Nanobody binding to a hemerythrin-like protein from Actinomycetota

The surface covered by this nanobody (VHH) was a mostly helical patch on a hemerythrin-like domain-containing protein from Actinomycetota. It combined a stretch of small and hydrophobic helix residues with a neighbouring acidic loop. All structures and binding effects described here were calculated, and only experiments could confirm them.

Target sequence: MCSYCGCKDIDLIGRYMDEHEQLVNELGILRRACDKQDLDAVQAACAHLAGLMQPHFDSEERSLFAVLREDEDFTEHVDDLCAEHGDLWGLFDAVKQGDFGGYKAFEDRLRVHMDREDNGLFPAAAVSLDGPSWERIMELA

Starting nanobody: QVQLVESGGGLVQAGGSLRLSCAASGSIFRAIYTGWYRQAPGKQRELVAAISRKGITLYADSVKGRFTLSRDNAKNTVYLQMNSLKPEDTAVYYCNVFSDEIYWGQGTQVTVSS

Modelled complex:
């Protein structure tokens, strides 16, 4: 959990980090369902996880990432993170359709993705963007 | 590619000071930010201090006023001066650079005894 000055004071970053914690909790539920090879339980866990992932990824892409993409320092970083969202949906869909052994790759990739945001992009945005940029980001979120 | 080597960790009594150094093999002055993270046993890694390319600093509330981050661009080195150390500061400290990629050092142990 982030406790550094500035980052937590930006409501959107705090929200996204809280959503990352919710995603981590739901990964545990999905893992148990996959370990039991219980398709009904897997699909129920996937439905709940998708309900968290979709609005979270959408909000990032239309707001924080869109504004950061205008800054040359951030363009490649946010393009890569957007591509990772697509890759994560692909891994997710395979697990949802019964590739339960694929859960490990999905979890590992999602955790690395969230770490790159929590411990990379979010602090970088917090020290780099000005007030007007944050106002625009918050309106789009 | 940037490689990061931390130094300056060690054992120190509460109230003491240590100065950590992070030497980079490539230029860090174009990095979006450079900073220090720490990880205590059984805990998640947390940001301690960061400095942006423009020199704007960010500190964790738990270290504000006690730790000072500085950067020497000519030496490609960032420093963390840690004063008034507490047992709660015990952790492995990692140097971090956010540029074209996110680069991490291997860490240096800081142990603060009572």
């Amino acid at each position: 959990m982030c406790s550094y000055c500035g980052c937590k004071d930006i409501d959107l970053i705090g929200r996204y980090m809280d959503e990352h914690e919710q995603l981590v909790n739901e990964l545990g539920i999905l893992r148990r369902a996959c370990d039991k090879q219980d398709l009904d339980a897997v699909q129920a866990a996937c439905a709940h996880l998708a309900g968290l992932m979709q609005p979270h990824f959408d909000s990032e892409e239309r707001s924080l990432f869109a504004v950061l993409r205008e800054d040359e320092d951030f363009t490649e970083h946010v393009d890569d993170l957007c591509a990772e969202h697509g890759d994560l949906w692909g891994l997710f869909d395979a697990v949802k359709q019964g590739d339960f052994g694929g859960y490990k790759a999905f979890e590992d990739r999602l955790r690395v993705h969230m770490d790159r945001e929590d411990n990379g992009l979010f602090p970088a945005a917090a020290v780099s963007l000005d007030g007007p940029s944050w106002e625009r980001i918050m309106e789009l979120a | 590619q940037v490689q990061l080597v931390e130094s300056g960790g060690g054992l120190v009594q509460a109230g003491g000071s240590l100065r950590l150094s992070c030497a980079a093999s490539g230029s860090i002055f174009r990095a979006i930010y450079t900073g220090w993270y720490r990880q205590a046993p059984g805990k998640q890694r947390e940001l301690v201090a960061a400095i942006s390319r423009k020199g704007i600093t960010l500190y964790a509330d738990s270290v504000k006023g006690r730790f000072t981050l500085s950067r020497d661009n000519a030496k490609n080195t960032v420093y963390l001066q840690m004063n008034s150390l507490k047992p709660e500061d015990t952790a492995v400290y990692y140097c971090n650079v956010f540029s074209d990629e996110i680069y991490w050092g291997q860490g240096t142990q800081v142990t603060v005894s009572s």

Positions were numbered sequentially along each chain, without an antibody numbering scheme. At the start, the binder's CDR1 lay against target D73, F74, P123 and A124. CDR2 covered target V127 and reached Y4 and D73, while CDR3 met target H77, R116, G120, L121 and A124. Framework residues Y37 and R45 touched target N119 and D115, respectively. Each mutant was made from the best design so far, called the incumbent, and compared with it.

With Y to W at position 33, predicted binding came out weaker than for the starting design. This CDR1 tyrosine had rested on target P123 and A124. The mutant could not be placed reliably on the target, so crowding by the larger indole was only a possible explanation. Y33 stayed.

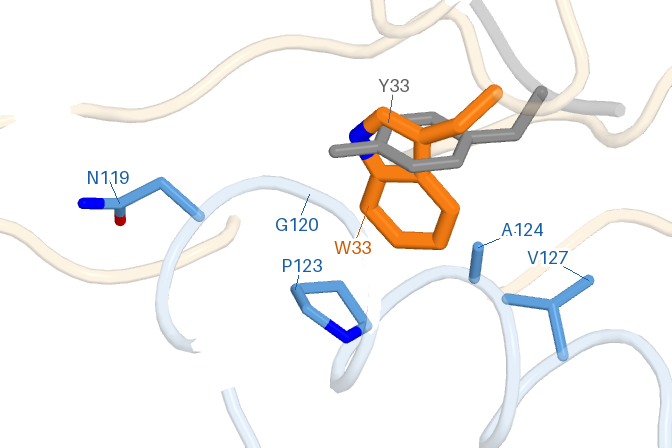
Y to W at position 33 near target N119, G120, P123, A124 and V127, with the old side chain gray, the new one orange and target residues blue. Here and below, any dashes link polar atoms that lie close in one sampled model; the discussion ignores those that don't recur across predictions.

F to Y at position 98, in CDR3, was predicted to improve binding. The ring kept target H77, G120 and L121 and exchanged A124 for R116. The binder also shifted, bringing its I32 against target H77 and its K54 into salt bridges with target D71 and D73. The added hydroxyl may have suited the polar edge of this site, though the benefit could equally have come from the new pose. This mutant became the incumbent.

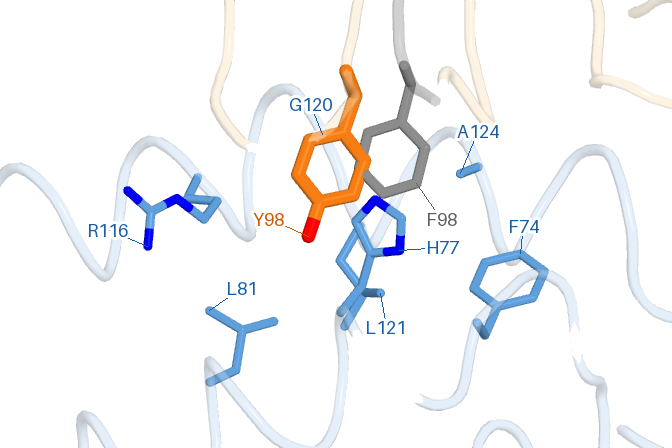
F to Y at position 98, with target F74, H77, L81, R116, G120, L121 and A124.

S to M at position 52 together with L to W at position 58 left the modelled hold on the target looser. In CDR2, S52 had only grazed target V127 and S128, whereas methionine lay against A124 and V127. Tryptophan kept the leucine's contact with V127 but lost target Y4, as did binder L47. Binder Y33 gained a hydrogen bond to the backbone of target N119. The added bulk may have lifted the binder off Y4, but neither edit could be blamed alone, and both were dropped.

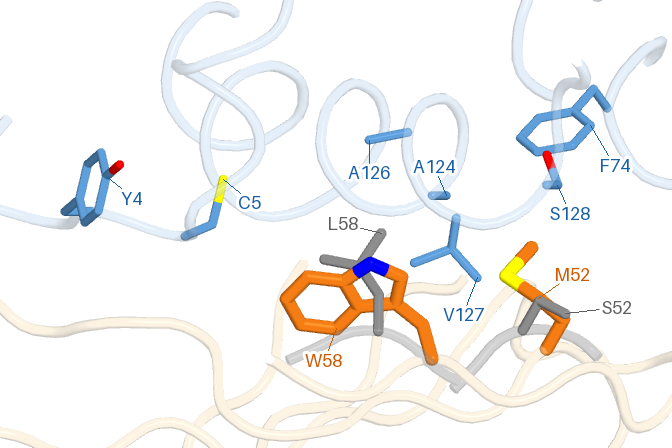
S to M at position 52 and L to W at position 58, with target Y4, C5, F74, A124, A126, V127 and S128.

According to the structural model, R to N at position 53 decreased binding to the target. This CDR2 arginine had formed a salt bridge with target D73, which asparagine replaced with a neutral hydrogen bond. That change in contact did not by itself establish the cause. R53 was retained.

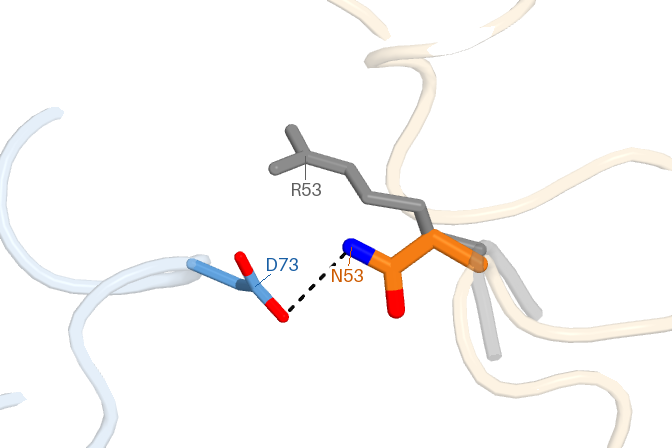
R to N at position 53, with target D73.

With D to L at position 100, computed binding came out weaker than for the incumbent. The CDR3 aspartate had hardly reached target H77, while leucine rested on E76 and H77 and made a backbone hydrogen bond to target R116. Despite these extra contacts the edit was rejected, perhaps because a hydrocarbon side chain was a poor partner for such polar neighbours.

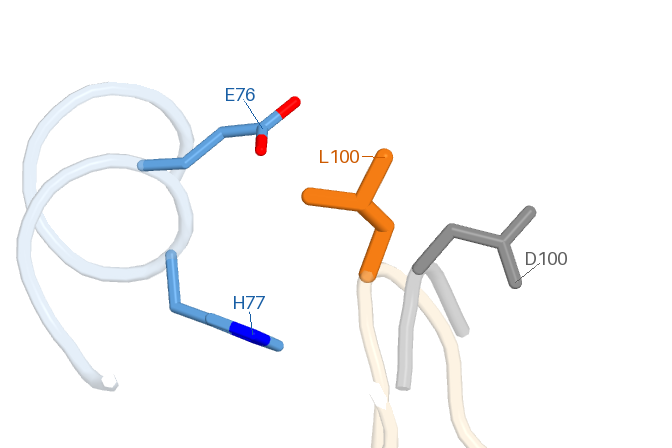
D to L at position 100, with target E76 and H77.

N to Q at position 96 plus I to Y at position 102, both in CDR3, was predicted to weaken binding. Glutamine preserved the hydrogen bond to the backbone of target N119, while tyrosine kept target R116 and G120 but lost N119. Binder Y33 and Y98 gained contacts, but binder I32, L47 and K54 parted from target H77, Y4 and D71, respectively. The two larger side chains may have nudged the whole interface. Neither was kept.

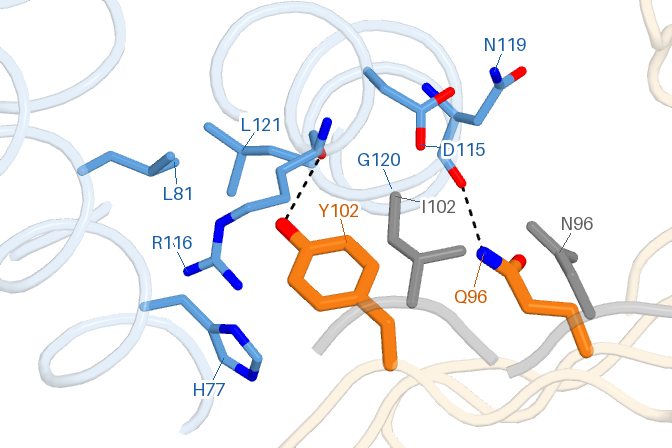
I to Y at position 102 and N to Q at position 96, with target H77, L81, D115, R116, N119, G120 and L121.

K to S at position 54 with E to Y at position 101 left the predicted hold far looser. K54 in CDR2 had paired with target D71 and D73, whereas E101 in CDR3 had no consistent partner. No dependable pose emerged for the mutant. Removing the positive charge beside the acidic loop was a plausible cause, although the edits were not separated. Both were discarded.

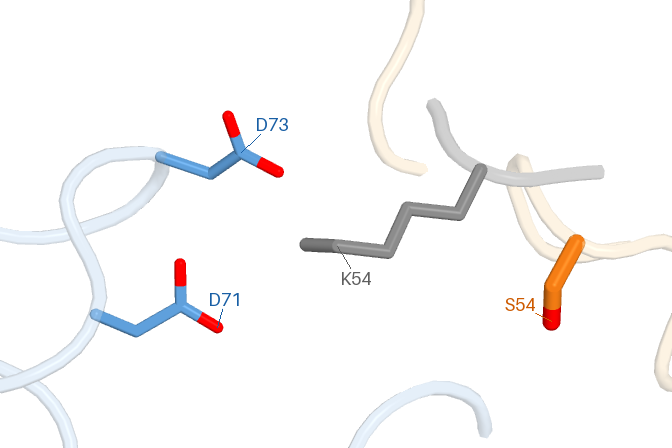
K to S at position 54, with target D71 and D73.

In the structural model, I to Y at position 51 decreased binding. This CDR2 isoleucine had just brushed target V127, and tyrosine made no lasting contact. Binder Y98 gained a hydrogen bond to target H77 and a contact with A124, while binder L47 lost target Y4. The effect was probably indirect, with the bulky ring disturbing CDR2, and I51 stayed.

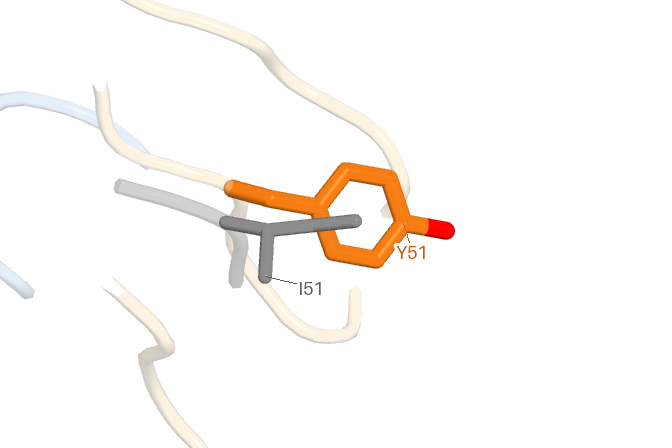
I to Y at position 51, with no target residue close enough to be drawn.

With R to E at position 53, predicted binding came out about equal to the incumbent's. The salt bridge to target D73 disappeared, leaving only a marginal contact. Since charge reversal was tolerated, that bridge appeared dispensable, and the contacts did not explain why asparagine had fared worse. The incumbent kept R53.

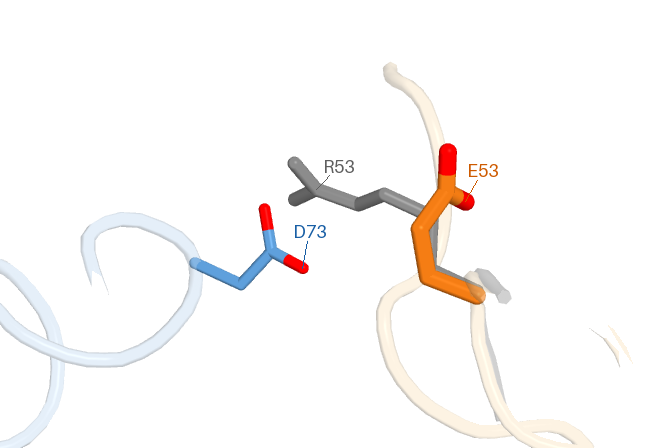
R to E at position 53, with target D73.

S to E at position 52 was predicted to weaken binding greatly. Where serine had skimmed target V127 and S128, glutamate pressed on V127, and binder K54 lost its salt bridges to target D71 and D73. A long acidic side chain probably sat badly against a hydrophobic residue so near the acidic loop. The edit was dropped.

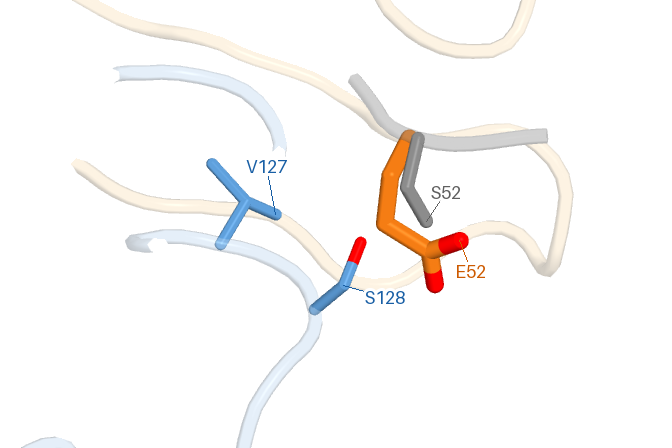
S to E at position 52, with target V127 and S128.

Y to H at position 33 combined with Y to I at position 98 left the modelled hold much looser. Histidine still lay on target P123 and A124, but isoleucine kept only G120, giving up H77, R116 and L121. Binder N96 also lost its hydrogen bond to the backbone of target N119. The contacts pointed to the missing ring at position 98, without excluding a cost at position 33. Neither edit was carried forward.

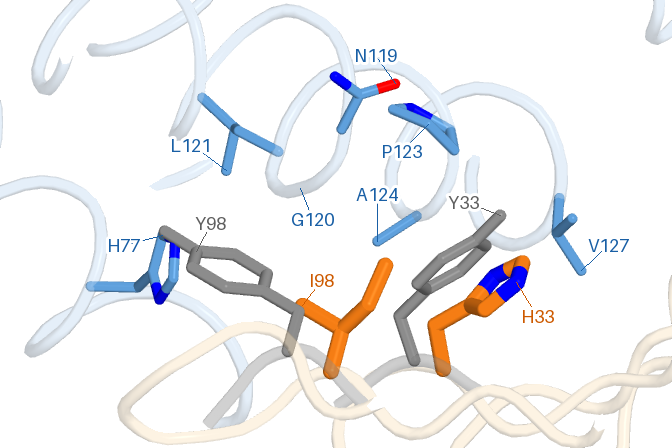
Y to I at position 98 and Y to H at position 33, with target H77, N119, G120, L121, P123, A124 and V127.

According to the structural model, R to G at position 30 with L to I at position 58 decreased binding. Glycine removed a CDR1 salt bridge to target E76, while isoleucine matched the leucine's contacts with target Y4 and V127. Binder K54 lost its bridge to target D73, though binder Y98 gained contacts with target H77 and A124. The lost charge pairs were a likely but unproven cause, and both edits were set aside.

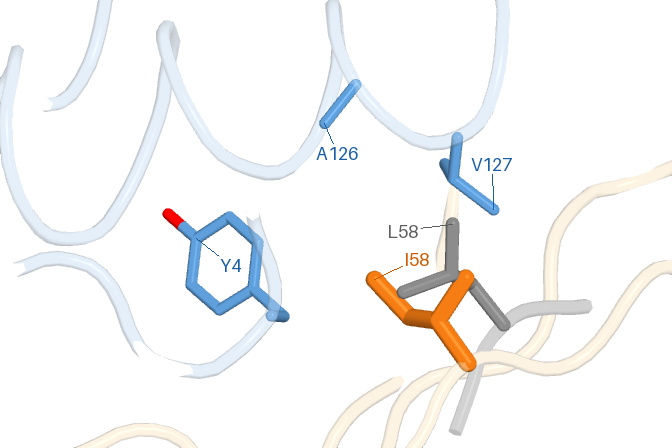
L to I at position 58, with target Y4, A126 and V127.

With S to R at position 52, computed binding came out far weaker than for the incumbent. Unlike serine, arginine reached target D71 and D73, forming salt bridges, and it also leaned on S128. However, binder Y33 lost target P123, K54 lost its bridge to D71, and N96 lost its hydrogen bond to the N119 backbone. Long side chains of either charge thus seemed to disrupt the fit here. S52 stayed.

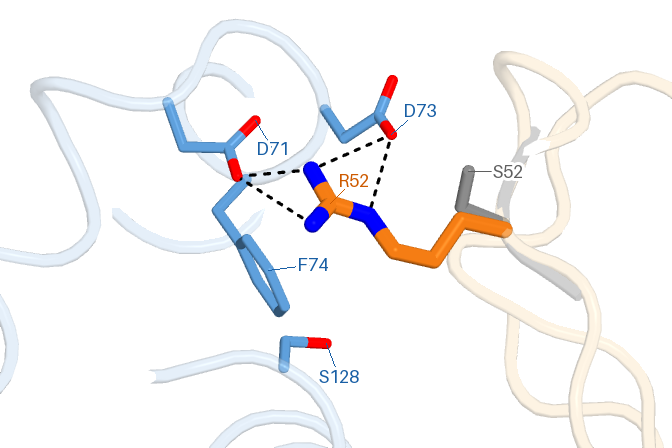
S to R at position 52, with the old binder laid onto the new pose and target D71, D73, F74 and S128 drawn.

I to K at position 56, in CDR2, was predicted to improve binding. Isoleucine had rested on target V127, whereas lysine formed a hydrogen bond to the backbone of S128. Carbonyl groups at the end of a helix often lack partners, which may have made this a good place for a flexible, positively charged donor. This mutant became the incumbent.

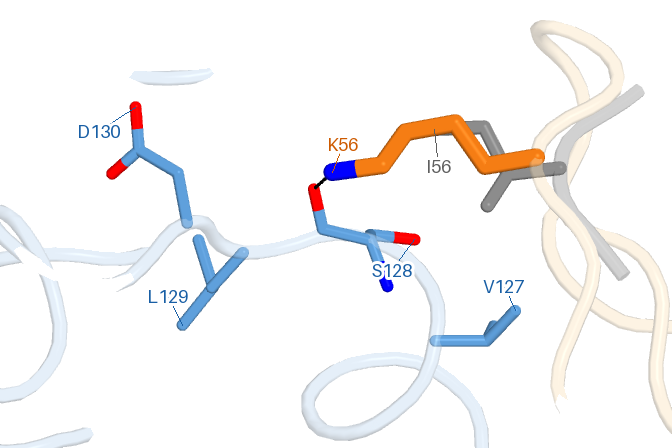
I to K at position 56, with target V127, S128, L129 and D130.

Y to H at position 98 left the predicted hold far looser. Histidine still touched target H77 and G120 and added hydrogen bonds to H77 and the G120 backbone, but it lost R116 and L121. Binder I32, S52 and N96 also lost contacts with target D73, V127 and N119, respectively. New hydrogen bonds apparently could not replace the packing of a larger aromatic ring, and Y98 was retained.

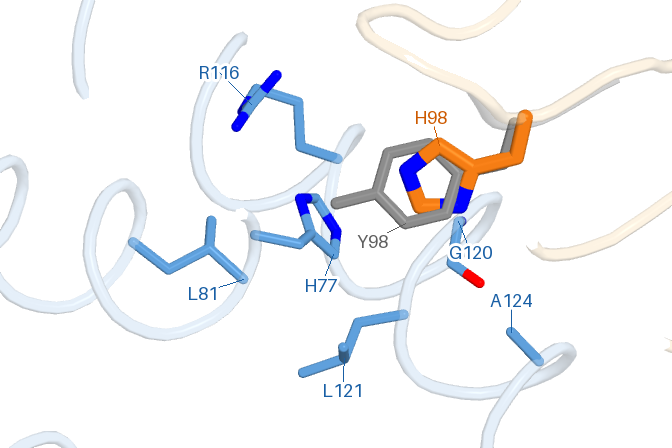
Y to H at position 98, with target H77, L81, R116, G120, L121 and A124.

In the structural model, I to Q at position 51 left binding essentially unaffected. Both side chains made only glancing contact with target V127. The position seemed to contribute little directly, tolerating a flexible side chain better than the bulky tyrosine. The edit was not adopted.

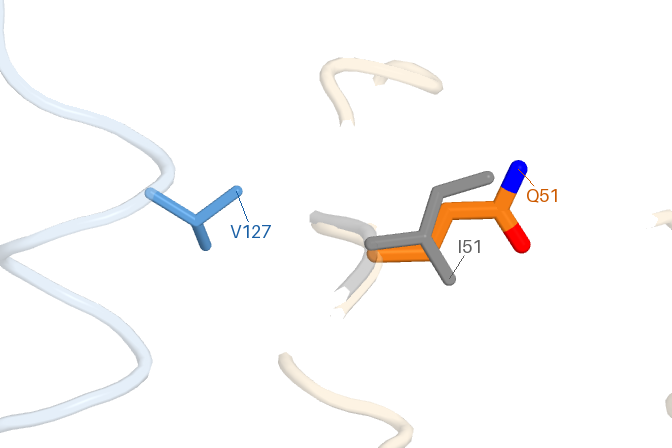
I to Q at position 51, with target V127.

With Y to R at position 59, predicted binding came out level with the incumbent's. The CDR2 tyrosine had no regular target partner. Arginine came just within reach of target C5, and binder L58 settled against the same residue, but these peripheral contacts seemed to add little. Y59 stayed.

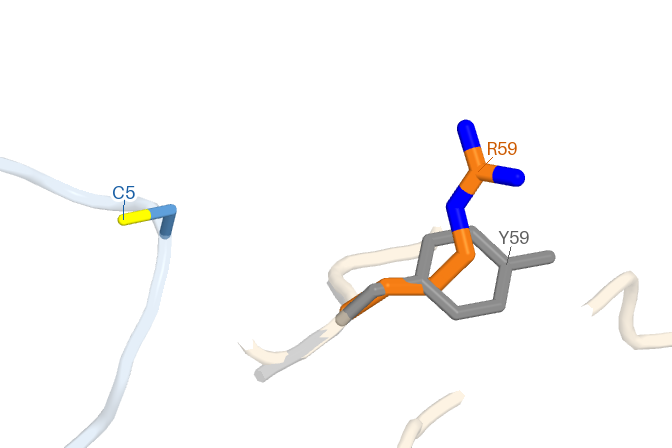
Y to R at position 59, with target C5.

Y to V at position 33 together with S to N at position 52 was predicted to improve binding. Valine kept target A124 and gave up P123. Serine had by then been lying against target V127 and S128, and asparagine kept V127 while forming a hydrogen bond to S128. Binder K56 moved its hydrogen bond from the backbone of target S128 to that of V127 and also lay against V127. The smaller valine may have made room for a compact polar neighbour, but neither edit was tested alone. Both were kept.

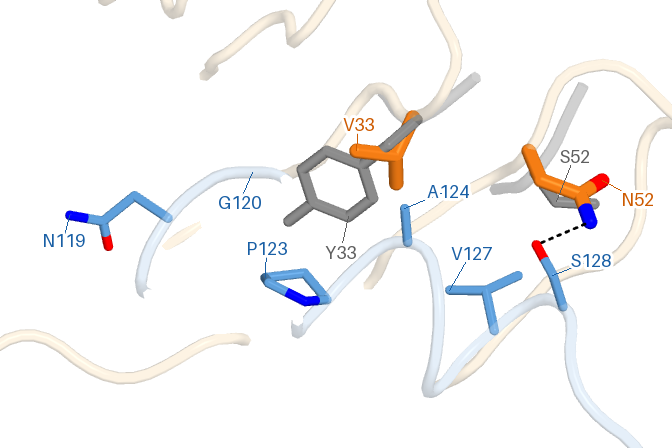
Y to V at position 33 and S to N at position 52, with target N119, G120, P123, A124, V127 and S128.

That mutant was the best design overall, carrying V33, N52, K56 and Y98. Its interface was modelled with confidence, and its predicted binding was far stronger than that of the starting nanobody.

Final nanobody: QVQLVESGGGLVQAGGSLRLSCAASGSIFRAIVTGWYRQAPGKQRELVAAINRKGKTLYADSVKGRFTLSRDNAKNTVYLQMNSLKPEDTAVYYCNVYSDEIYWGQGTQVTVSS

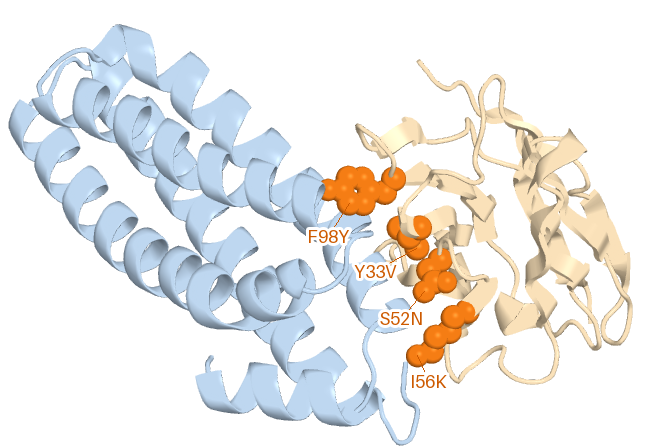
The whole final complex, with the target pale blue, the binder pale orange and the side chains that differ from the start as orange spheres.

The predictions favored a large aromatic ring at binder position 98, with tyrosine the best of those tried, against target H77, R116, G120 and L121. Around it, binder I32 covered target D73, F74, H77 and A124, N96 bonded to the N119 backbone, and I102 lay on R116, N119 and G120. Near the end of the target helix, they favored the compact pair V33 and N52 against A124, V127 and S128, lysine at position 56 as a donor to the backbone, and leucine at position 58 over V127. At the acidic loop, binder K54 appeared worth keeping, whereas the charge at position 53 seemed less important.

The predictions disfavored long or charged side chains at position 52, smaller ones at position 98, tryptophan at position 33, tyrosine at position 51, asparagine at position 53 and leucine at position 100. New salt bridges or hydrogen bonds did not rescue predicted binding when they came at the expense of the surrounding fit.